The target was a KTSC domain-containing protein from an unclassified Carnobacterium, possibly a single domain of it.

Target sequence: MASKINEIKGYFDLDEEQMETLSLVYAHHMDILHNPPEYTMDNITEIKVNSKQNFVSITFTNGKIFHYTADGSWY

Starting minibinder sequence: MSVSELIEEVLEVADEGIKILDELSKKSSEARKALIKIETKKNKLIKASEYYKKNGISDKSIKRKLIALKLFLQILVAKVVYKVKNQ

Computed backbone of the complex, before any changes:
């Protein structure tokens, strides 16, 4: 289980506050969507920080990308 | 999944992470800092778990916080492992 996250690119650039924020907004987003299987943690291929626009992107195996902001929104 | 079952999943992730970080902490200060953080979060979760069980508390906001903690722990461990592997 934890071994699949070892393949996520870009997450080593996150500081602790960014990791906490991302985790909370992701959990909220997945709760709203009723935990669809295509967006589970096992399907994350990349996490990237965009510090100029203040969001964190998560890319999934199906190619979908969500942007998560510190104010608790996603797009 | 129930709050109890989710707490058990998060504790399993924490314990796996502690095993990994404990070994790495012998040669990496970043691993040592992460180990302290995951142990702290595990201890807080255990105390919260006892409180929820004693008071019969189960609610959606608790489940969301547990899912968030699970992801946080997995990212934390993965980040440290990657850093140690790439020196």
């Amino acid at each position: 289980m934890a071994s699949k996250i070892n393949e996520i690119k870009g997450y080593f650039d996150l500081d602790e506050e960014q990791m906490e924020t991302l985790s909370l907004v992701y959990a909220h987003h997945m709760d709203i969507l009723h935990n669809p299987p295509e967006y589970t943690m096992d399907n994350i291929t990349e996490i990237k920080v965009n510090s100029k626009q203040n969001f964190v992107s998560i890319t999934f195996t199906n190619g979908k990308i969500f942007h998560y902001t510190a104010d608790g929104s996603w797009y | 999944m129930s709050v109890s079952e989710l707490i058990e999943e998060v504790l399993e992730v924490a314990d796996e992470g502690i095993k990994i970080l404990d070994e790495l902490s012998k040669k990496s200060s970043e691993a040592r800092k992460a180990l302290i953080k995951i142990e702290t979060k595990k201890n807080k979760l255990i105390k919260a778990s006892e409180y929820y069980k004693k008071n019969g508390i189960s609610d959606k906001s608790i489940k969301r916080k547990l899912i968030a903690l699970k992801l946080f722990l997995q990212i934390l461990v993965a980040k440290v492992v990657y850093k140690v592997k790439n020196q």

All structures and binding effects described here were computed, and none was measured.

## Variant 1: positions 64 and 68

Binder arginine 64 was mutated to histidine and alanine 68 to arginine, both in helix 3. In the starting template, Arg64 lay against target Ala27 and His28 and formed a salt bridge with Asp31, while Ala68 touched target Ser23 and Leu24.

The variant ranked far lower and could not be placed reliably on the target. Arginine may have been too bulky for alanine's space, but the pair did not separate the effects.

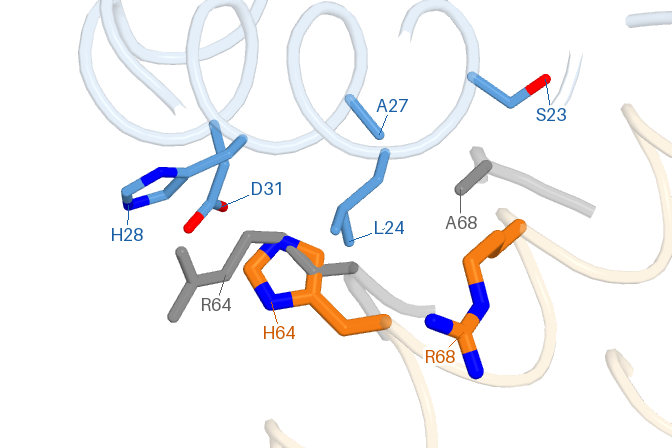
Arginine 64 to histidine and alanine 68 to arginine, with old side chains gray, new ones orange, and target Ser23, Leu24, Ala27, His28 and Asp31 blue. Only one of the repeated predictions is pictured each time, with dashes for its possible hydrogen bonds; some don't hold up in repeat predictions, and the text doesn't count them.

## Variant 2: position 64

Binder arginine 64, the partner of target Ala27, His28 and Asp31, became asparagine. This ranked lower than the template. Asn64 touched only target Asp31, suggesting that the shorter, neutral side chain gave up packing and a salt bridge that nothing here replaced.

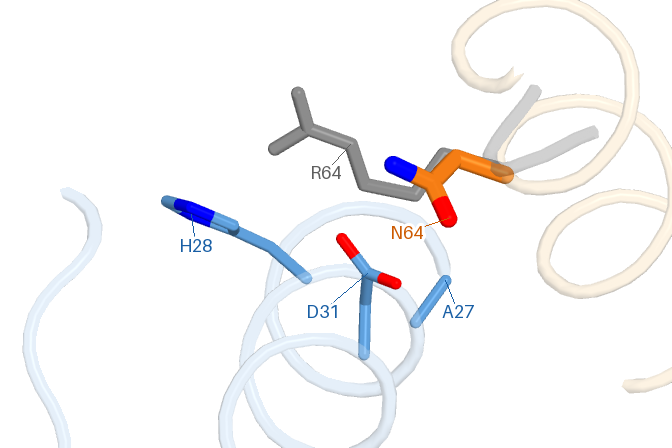
Arginine 64 to asparagine, with target Ala27, His28 and Asp31.

## Variant 3: position 72

In binder helix 3, phenylalanine 72 was mutated to valine. It had rested against target Glu16, Met19 and Glu20, with its backbone hydrogen-bonded to Ser23.

The result ranked far lower, with no dependable binding arrangement. Valine probably covered too little of the ring's footprint, and its β-branched shape suits helices poorly.

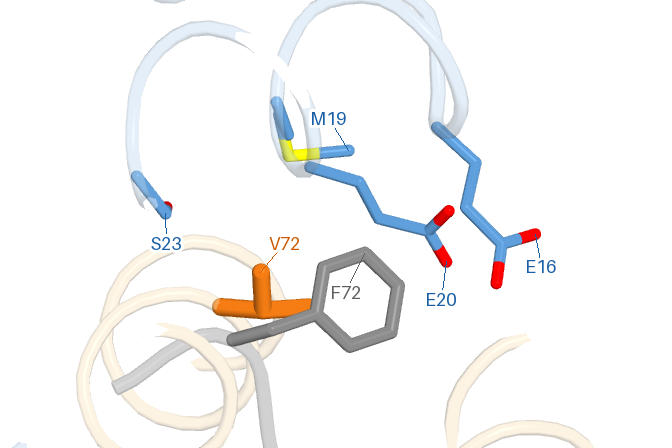
Phenylalanine 72 to valine, with target Glu16, Met19, Glu20 and Ser23.

## Variant 4: positions 37 and 72

Binder lysine 37 became proline, and phenylalanine 72 became methionine. Lys37, in helix 2, had touched target Glu16 and formed a salt bridge with it, while Phe72 covered target Glu16, Met19 and Glu20.

The pair ranked lower, leaving the starting template in place. Pro37 had no lasting target contact, and Met72 kept only the backbone hydrogen bond to target Ser23. Lost packing, the missing salt bridge or helix distortion by proline could each have contributed.

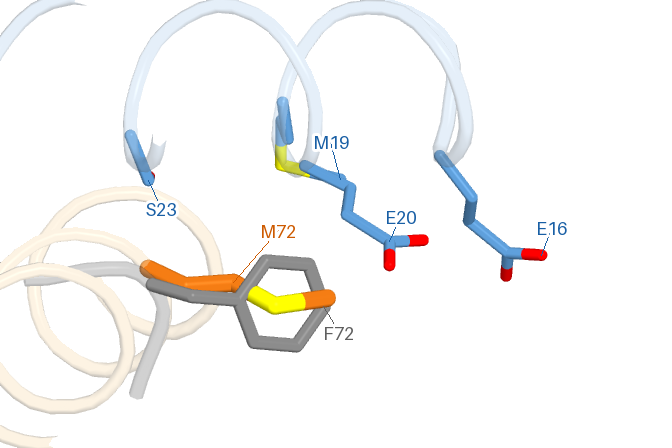
Phenylalanine 72 to methionine, with target Glu16, Met19, Glu20 and Ser23.

## Variant 5: position 63

Lysine 63, in binder helix 3 and without steady target contact, was mutated to arginine. The variant ranked higher and became the template. Arg63 did not engage the target consistently either, so the contacts did not explain the gain.

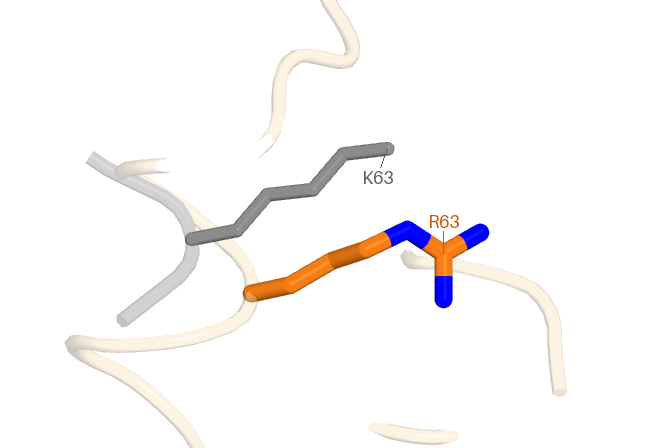
Lysine 63 to arginine, with no target residue near enough to draw.

## Variant 6: position 60

Binder lysine 60, which only grazed target Asp31 from helix 3, was changed to glycine. It ranked far lower and was discarded.

Gly60 made no persistent contact. Binder Ile75 gained contact with target Leu14, and binder Ala78 with target Ile5 and Tyr11, while binder Ile67 and Tyr82 lost target Met41 and Tyr11, respectively. Flexible glycine may have loosened the helix, disturbing residues several turns away.

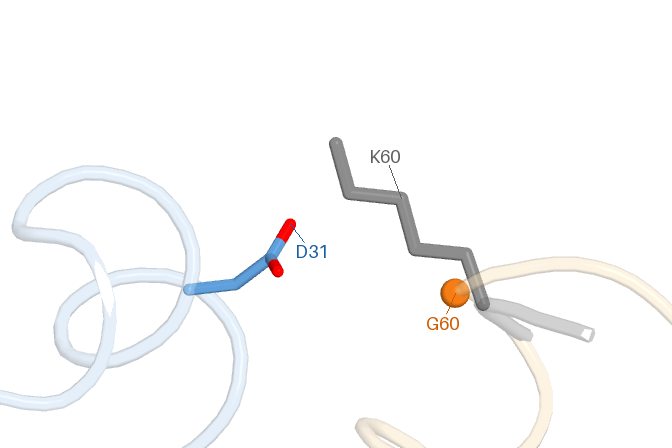
Lysine 60 to glycine, with target Asp31.

## Variant 7: positions 74 and 75

In binder helix 3, glutamine 74 became isoleucine and isoleucine 75 became leucine. Gln74 had touched target Ile5, Ile8 and Met41, and Ile75 had sat among target Phe12, Met19, Leu22 and Ile47.

Together they ranked higher, and both were carried forward. Ile74 kept target Ile5 and Met41, and Leu75 kept all its predecessor's partners. Binder Lys79 and Lys83 gained salt bridges to target Asp13, and binder Tyr82 reached target Gly10, although binder Ile67 lost target Met41. A nonpolar residue at 74 and a helix-friendly leucine at 75 plausibly suited this hydrophobic patch, but neither was tested alone.

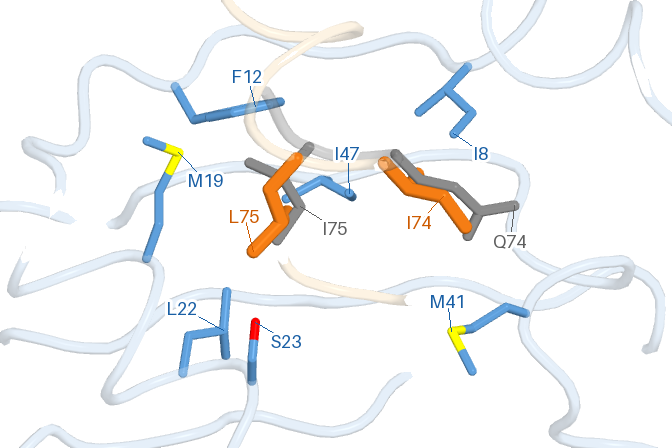
Glutamine 74 to isoleucine and isoleucine 75 to leucine, with target Ile8, Phe12, Met19, Leu22, Met41 and Ile47.

## Variant 8: position 16

The binder's glutamate 16, which touched target Ala2 from helix 1, was mutated to glutamine. The ranking hardly moved, and the template stayed. Gln16 met target Ser3 and Ile5 instead, apparently an even trade.

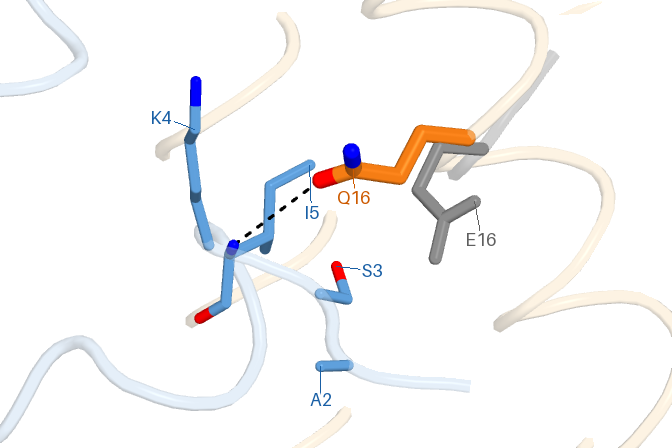
Glutamate 16 to glutamine, with target Ala2, Ser3, Lys4 and Ile5.

## Variant 9: position 75

Binder leucine 75, surrounded by target Phe12, Met19, Leu22 and Ile47, became alanine. This variant ranked far lower than the template.

Ala75 still touched target Phe12 and Met19 but no longer reached Leu22 or Ile47. Binder Ala78 picked up target Ile8, while binder Arg64 lost its packing against target Asp31 and binder Lys79 its salt bridge to target Asp13. A lone methyl group probably left the hydrophobic pocket underfilled.

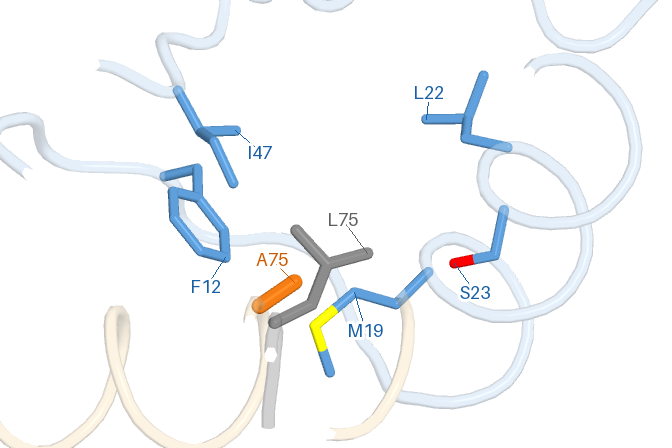
Leucine 75 to alanine, with target Phe12, Met19, Leu22 and Ile47.

## Variant 10: positions 23 and 63

Glutamate 23 in binder helix 1 became lysine, and arginine 63 reverted to lysine. Neither had a regular partner on the target.

The pair ranked about level with the template and was not kept. Neither lysine found a steady contact. The earlier benefit of Arg63 may have depended on context, or Lys23 may have offset its loss.

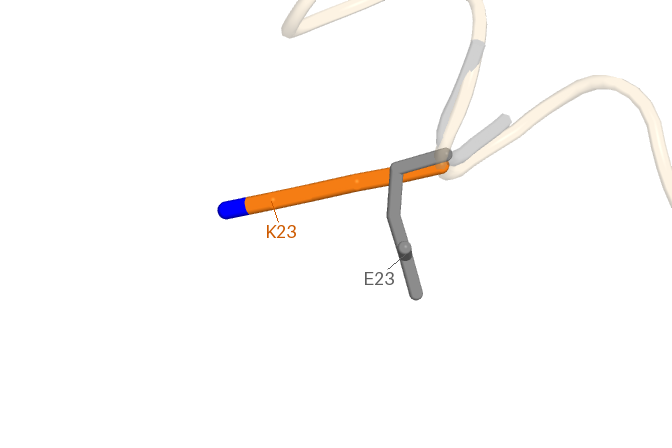
Glutamate 23 to lysine, with no target residue near enough to draw.

## Variant 11: positions 78 and 79

In binder helix 3, alanine 78 was mutated to aspartate and lysine 79 to leucine. Both had touched target Phe12. Lys79 had also contacted target Met19, formed a salt bridge with Asp13 and hydrogen-bonded to the Leu14 backbone.

The variant ranked far lower and was dropped. Asp78 lay against target Asn6 and Tyr11, and Leu79 retained only target Met19. Binder Arg64, Ile74 and Leu75 lost packing against target Asp31, Met41 and Phe12, respectively. Removing lysine's polar interactions was a plausible cause, as was placing a negative charge near aromatic rings.

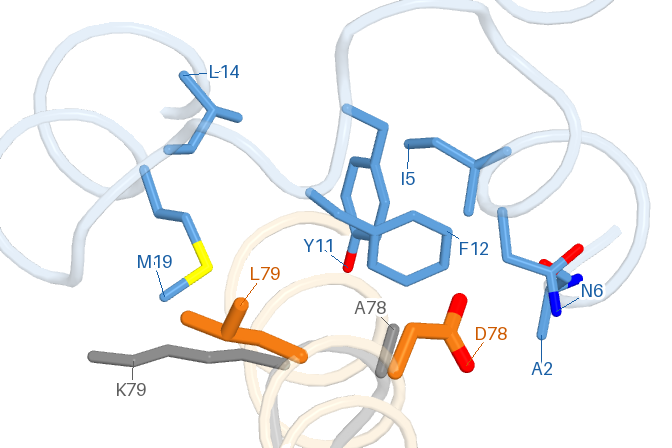
Alanine 78 to aspartate and lysine 79 to leucine, with the old binder overlaid on the new pose beside target Asn6, Tyr11, Phe12, Leu14 and Met19.

## Variant 12: position 27

Binder lysine 27, a helix 1 residue with no consistent target contact, became threonine. The ranking was essentially unchanged, and the template was retained. Thr27 also stayed out of the interface, which probably explained the indifference.

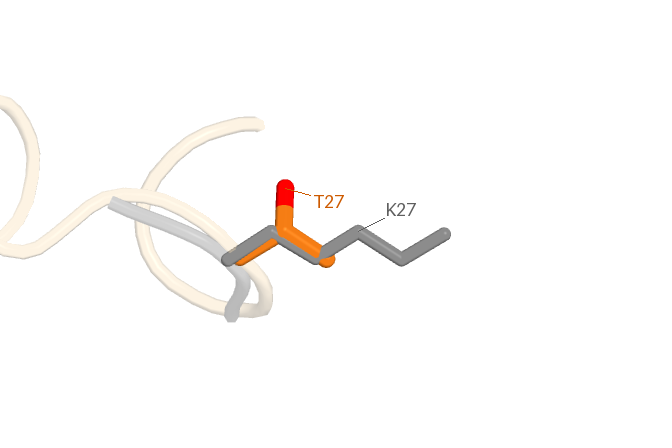
Lysine 27 to threonine, with no target residue near enough to draw.

## Variant 13: position 64

Binder arginine 64 was again mutated to asparagine, now on the template carrying Arg63, Ile74 and Leu75. It had contacted target Ala27, His28 and Asp31, forming a salt bridge with the last.

This time the variant ranked about the same, and Arg64 stayed. Asn64 only brushed target Ala27 and Asp31, but binder Lys60 gained a salt bridge to that aspartate, and binder Glu16 reached target Ser3. Lys60 may have stood in for the arginine, a compensation not seen in variant 2.

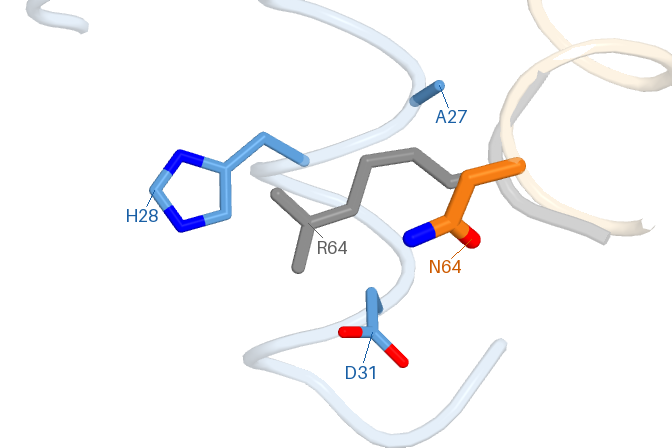
Arginine 64 to asparagine, with target Ala27, His28 and Asp31.

## Variant 14: position 78

Binder alanine 78, which rested against target Phe12, was changed to asparagine. The mutation ranked higher and entered the template.

The binder shifted, and Asn78 touched target Ala2 and Tyr11 while hydrogen-bonding to Asn6 and Tyr11. Binder Leu75 gained packing and a backbone hydrogen bond with target Tyr11, and binder Arg64 a hydrogen bond to target His28. Binder Ile67, Lys70 and Phe72 lost target Tyr26, Met41 and Glu16, respectively. The neutral amide, able both to donate and to accept hydrogen bonds, probably suited the nearby polar groups well enough to outweigh those losses.

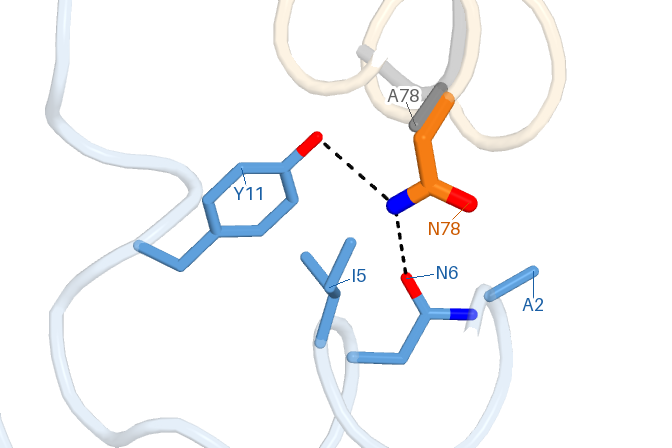
Alanine 78 to asparagine, with the old binder overlaid on the new pose beside target Ala2, Ile5, Asn6 and Tyr11.

## Variant 15: position 67

Isoleucine 67 in binder helix 3, now touching only target Ala27, became valine. It ranked alongside the template and was not adopted. Val67 kept the contact, so isoleucine's extra carbon seemed dispensable.

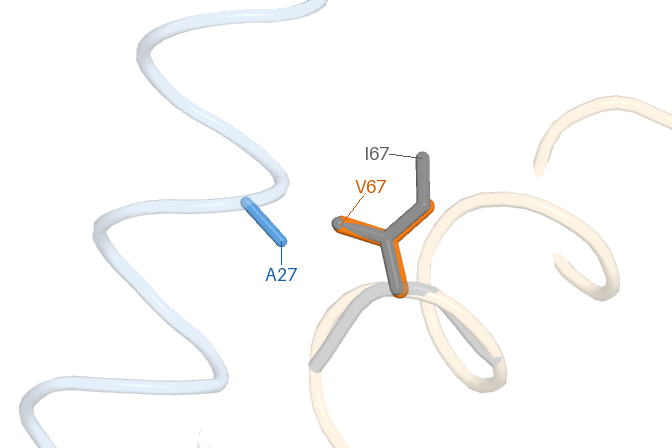
Isoleucine 67 to valine, with target Ala27.

## Variant 16: positions 62 and 67

In binder helix 3, isoleucine 62 became methionine and isoleucine 67 became valine. Ile62 had no stable target partner, while Ile67 touched target Ala27.

No clear change in rank followed, and the template stood. Met62 remained outside the interface and Val67 kept target Ala27. Binder Lys37 lost its salt bridge to target Glu16, apparently at little cost.

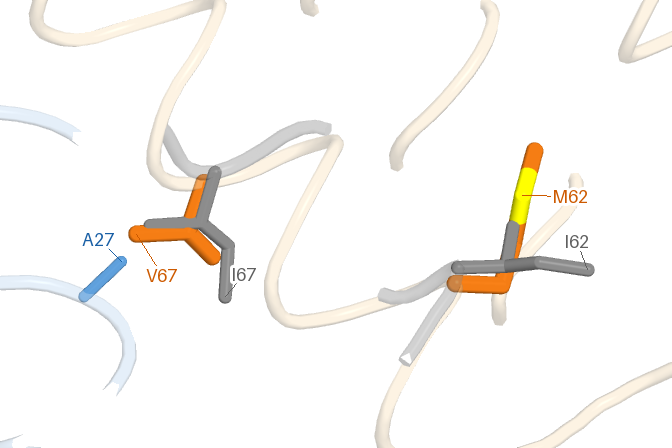
Isoleucine 62 to methionine and isoleucine 67 to valine, with target Ala27.

## The final design and what the predictions favored

Variant 14 was the best design and ranked far higher than the start. It carried lysine 63 to arginine, glutamine 74 to isoleucine, isoleucine 75 to leucine and alanine 78 to asparagine.

Final sequence: MSVSELIEEVLEVADEGIKILDELSKKSSEARKALIKIETKKNKLIKASEYYKKNGISDKSIRRKLIALKLFLILLVNKVVYKVKNQ

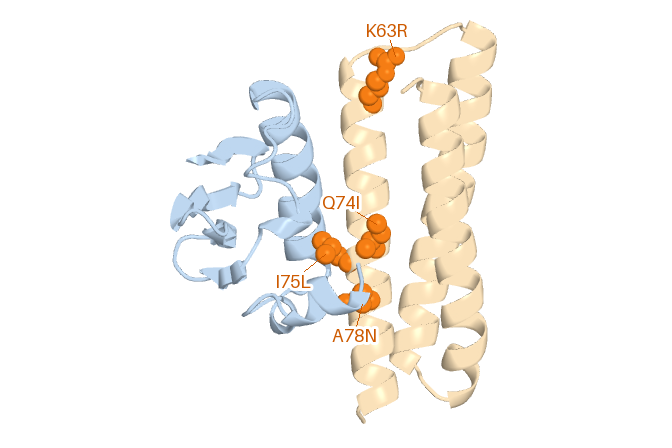
The final complex, with the target pale blue, the binder pale orange and side chains that differ from the start as orange spheres.

The predictions favored an interface carried by binder helix 3, with large hydrophobic side chains at its center. In the final model, Leu71 met target Ser23, Tyr26 and Met41, aromatic Phe72 covered target Met19 and Glu20, and Leu75 lay against target Ile5, Tyr11 and Met19. Small Ala68 fitted against target Ser23 and Leu24.

Around that center, the models favored polar groups: a neutral amide at 78 for target Asn6 and Tyr11, and probably lysine at 79 for the target backbone at Phe12 and Leu14. A positive charge near target Asp31 seemed useful, whether from binder Arg64 or Lys60. From helix 2, binder Lys37 and Lys41 paired with target Glu16 and Glu20, though the former bridge appeared expendable.

The predictions disfavored valine at binder position 72, alanine at 75 and glycine at 60. Proline at 37, methionine at 72, histidine at 64, arginine at 68, aspartate at 78 and leucine at 79 also warranted caution, although each ranked lower only as part of a pair.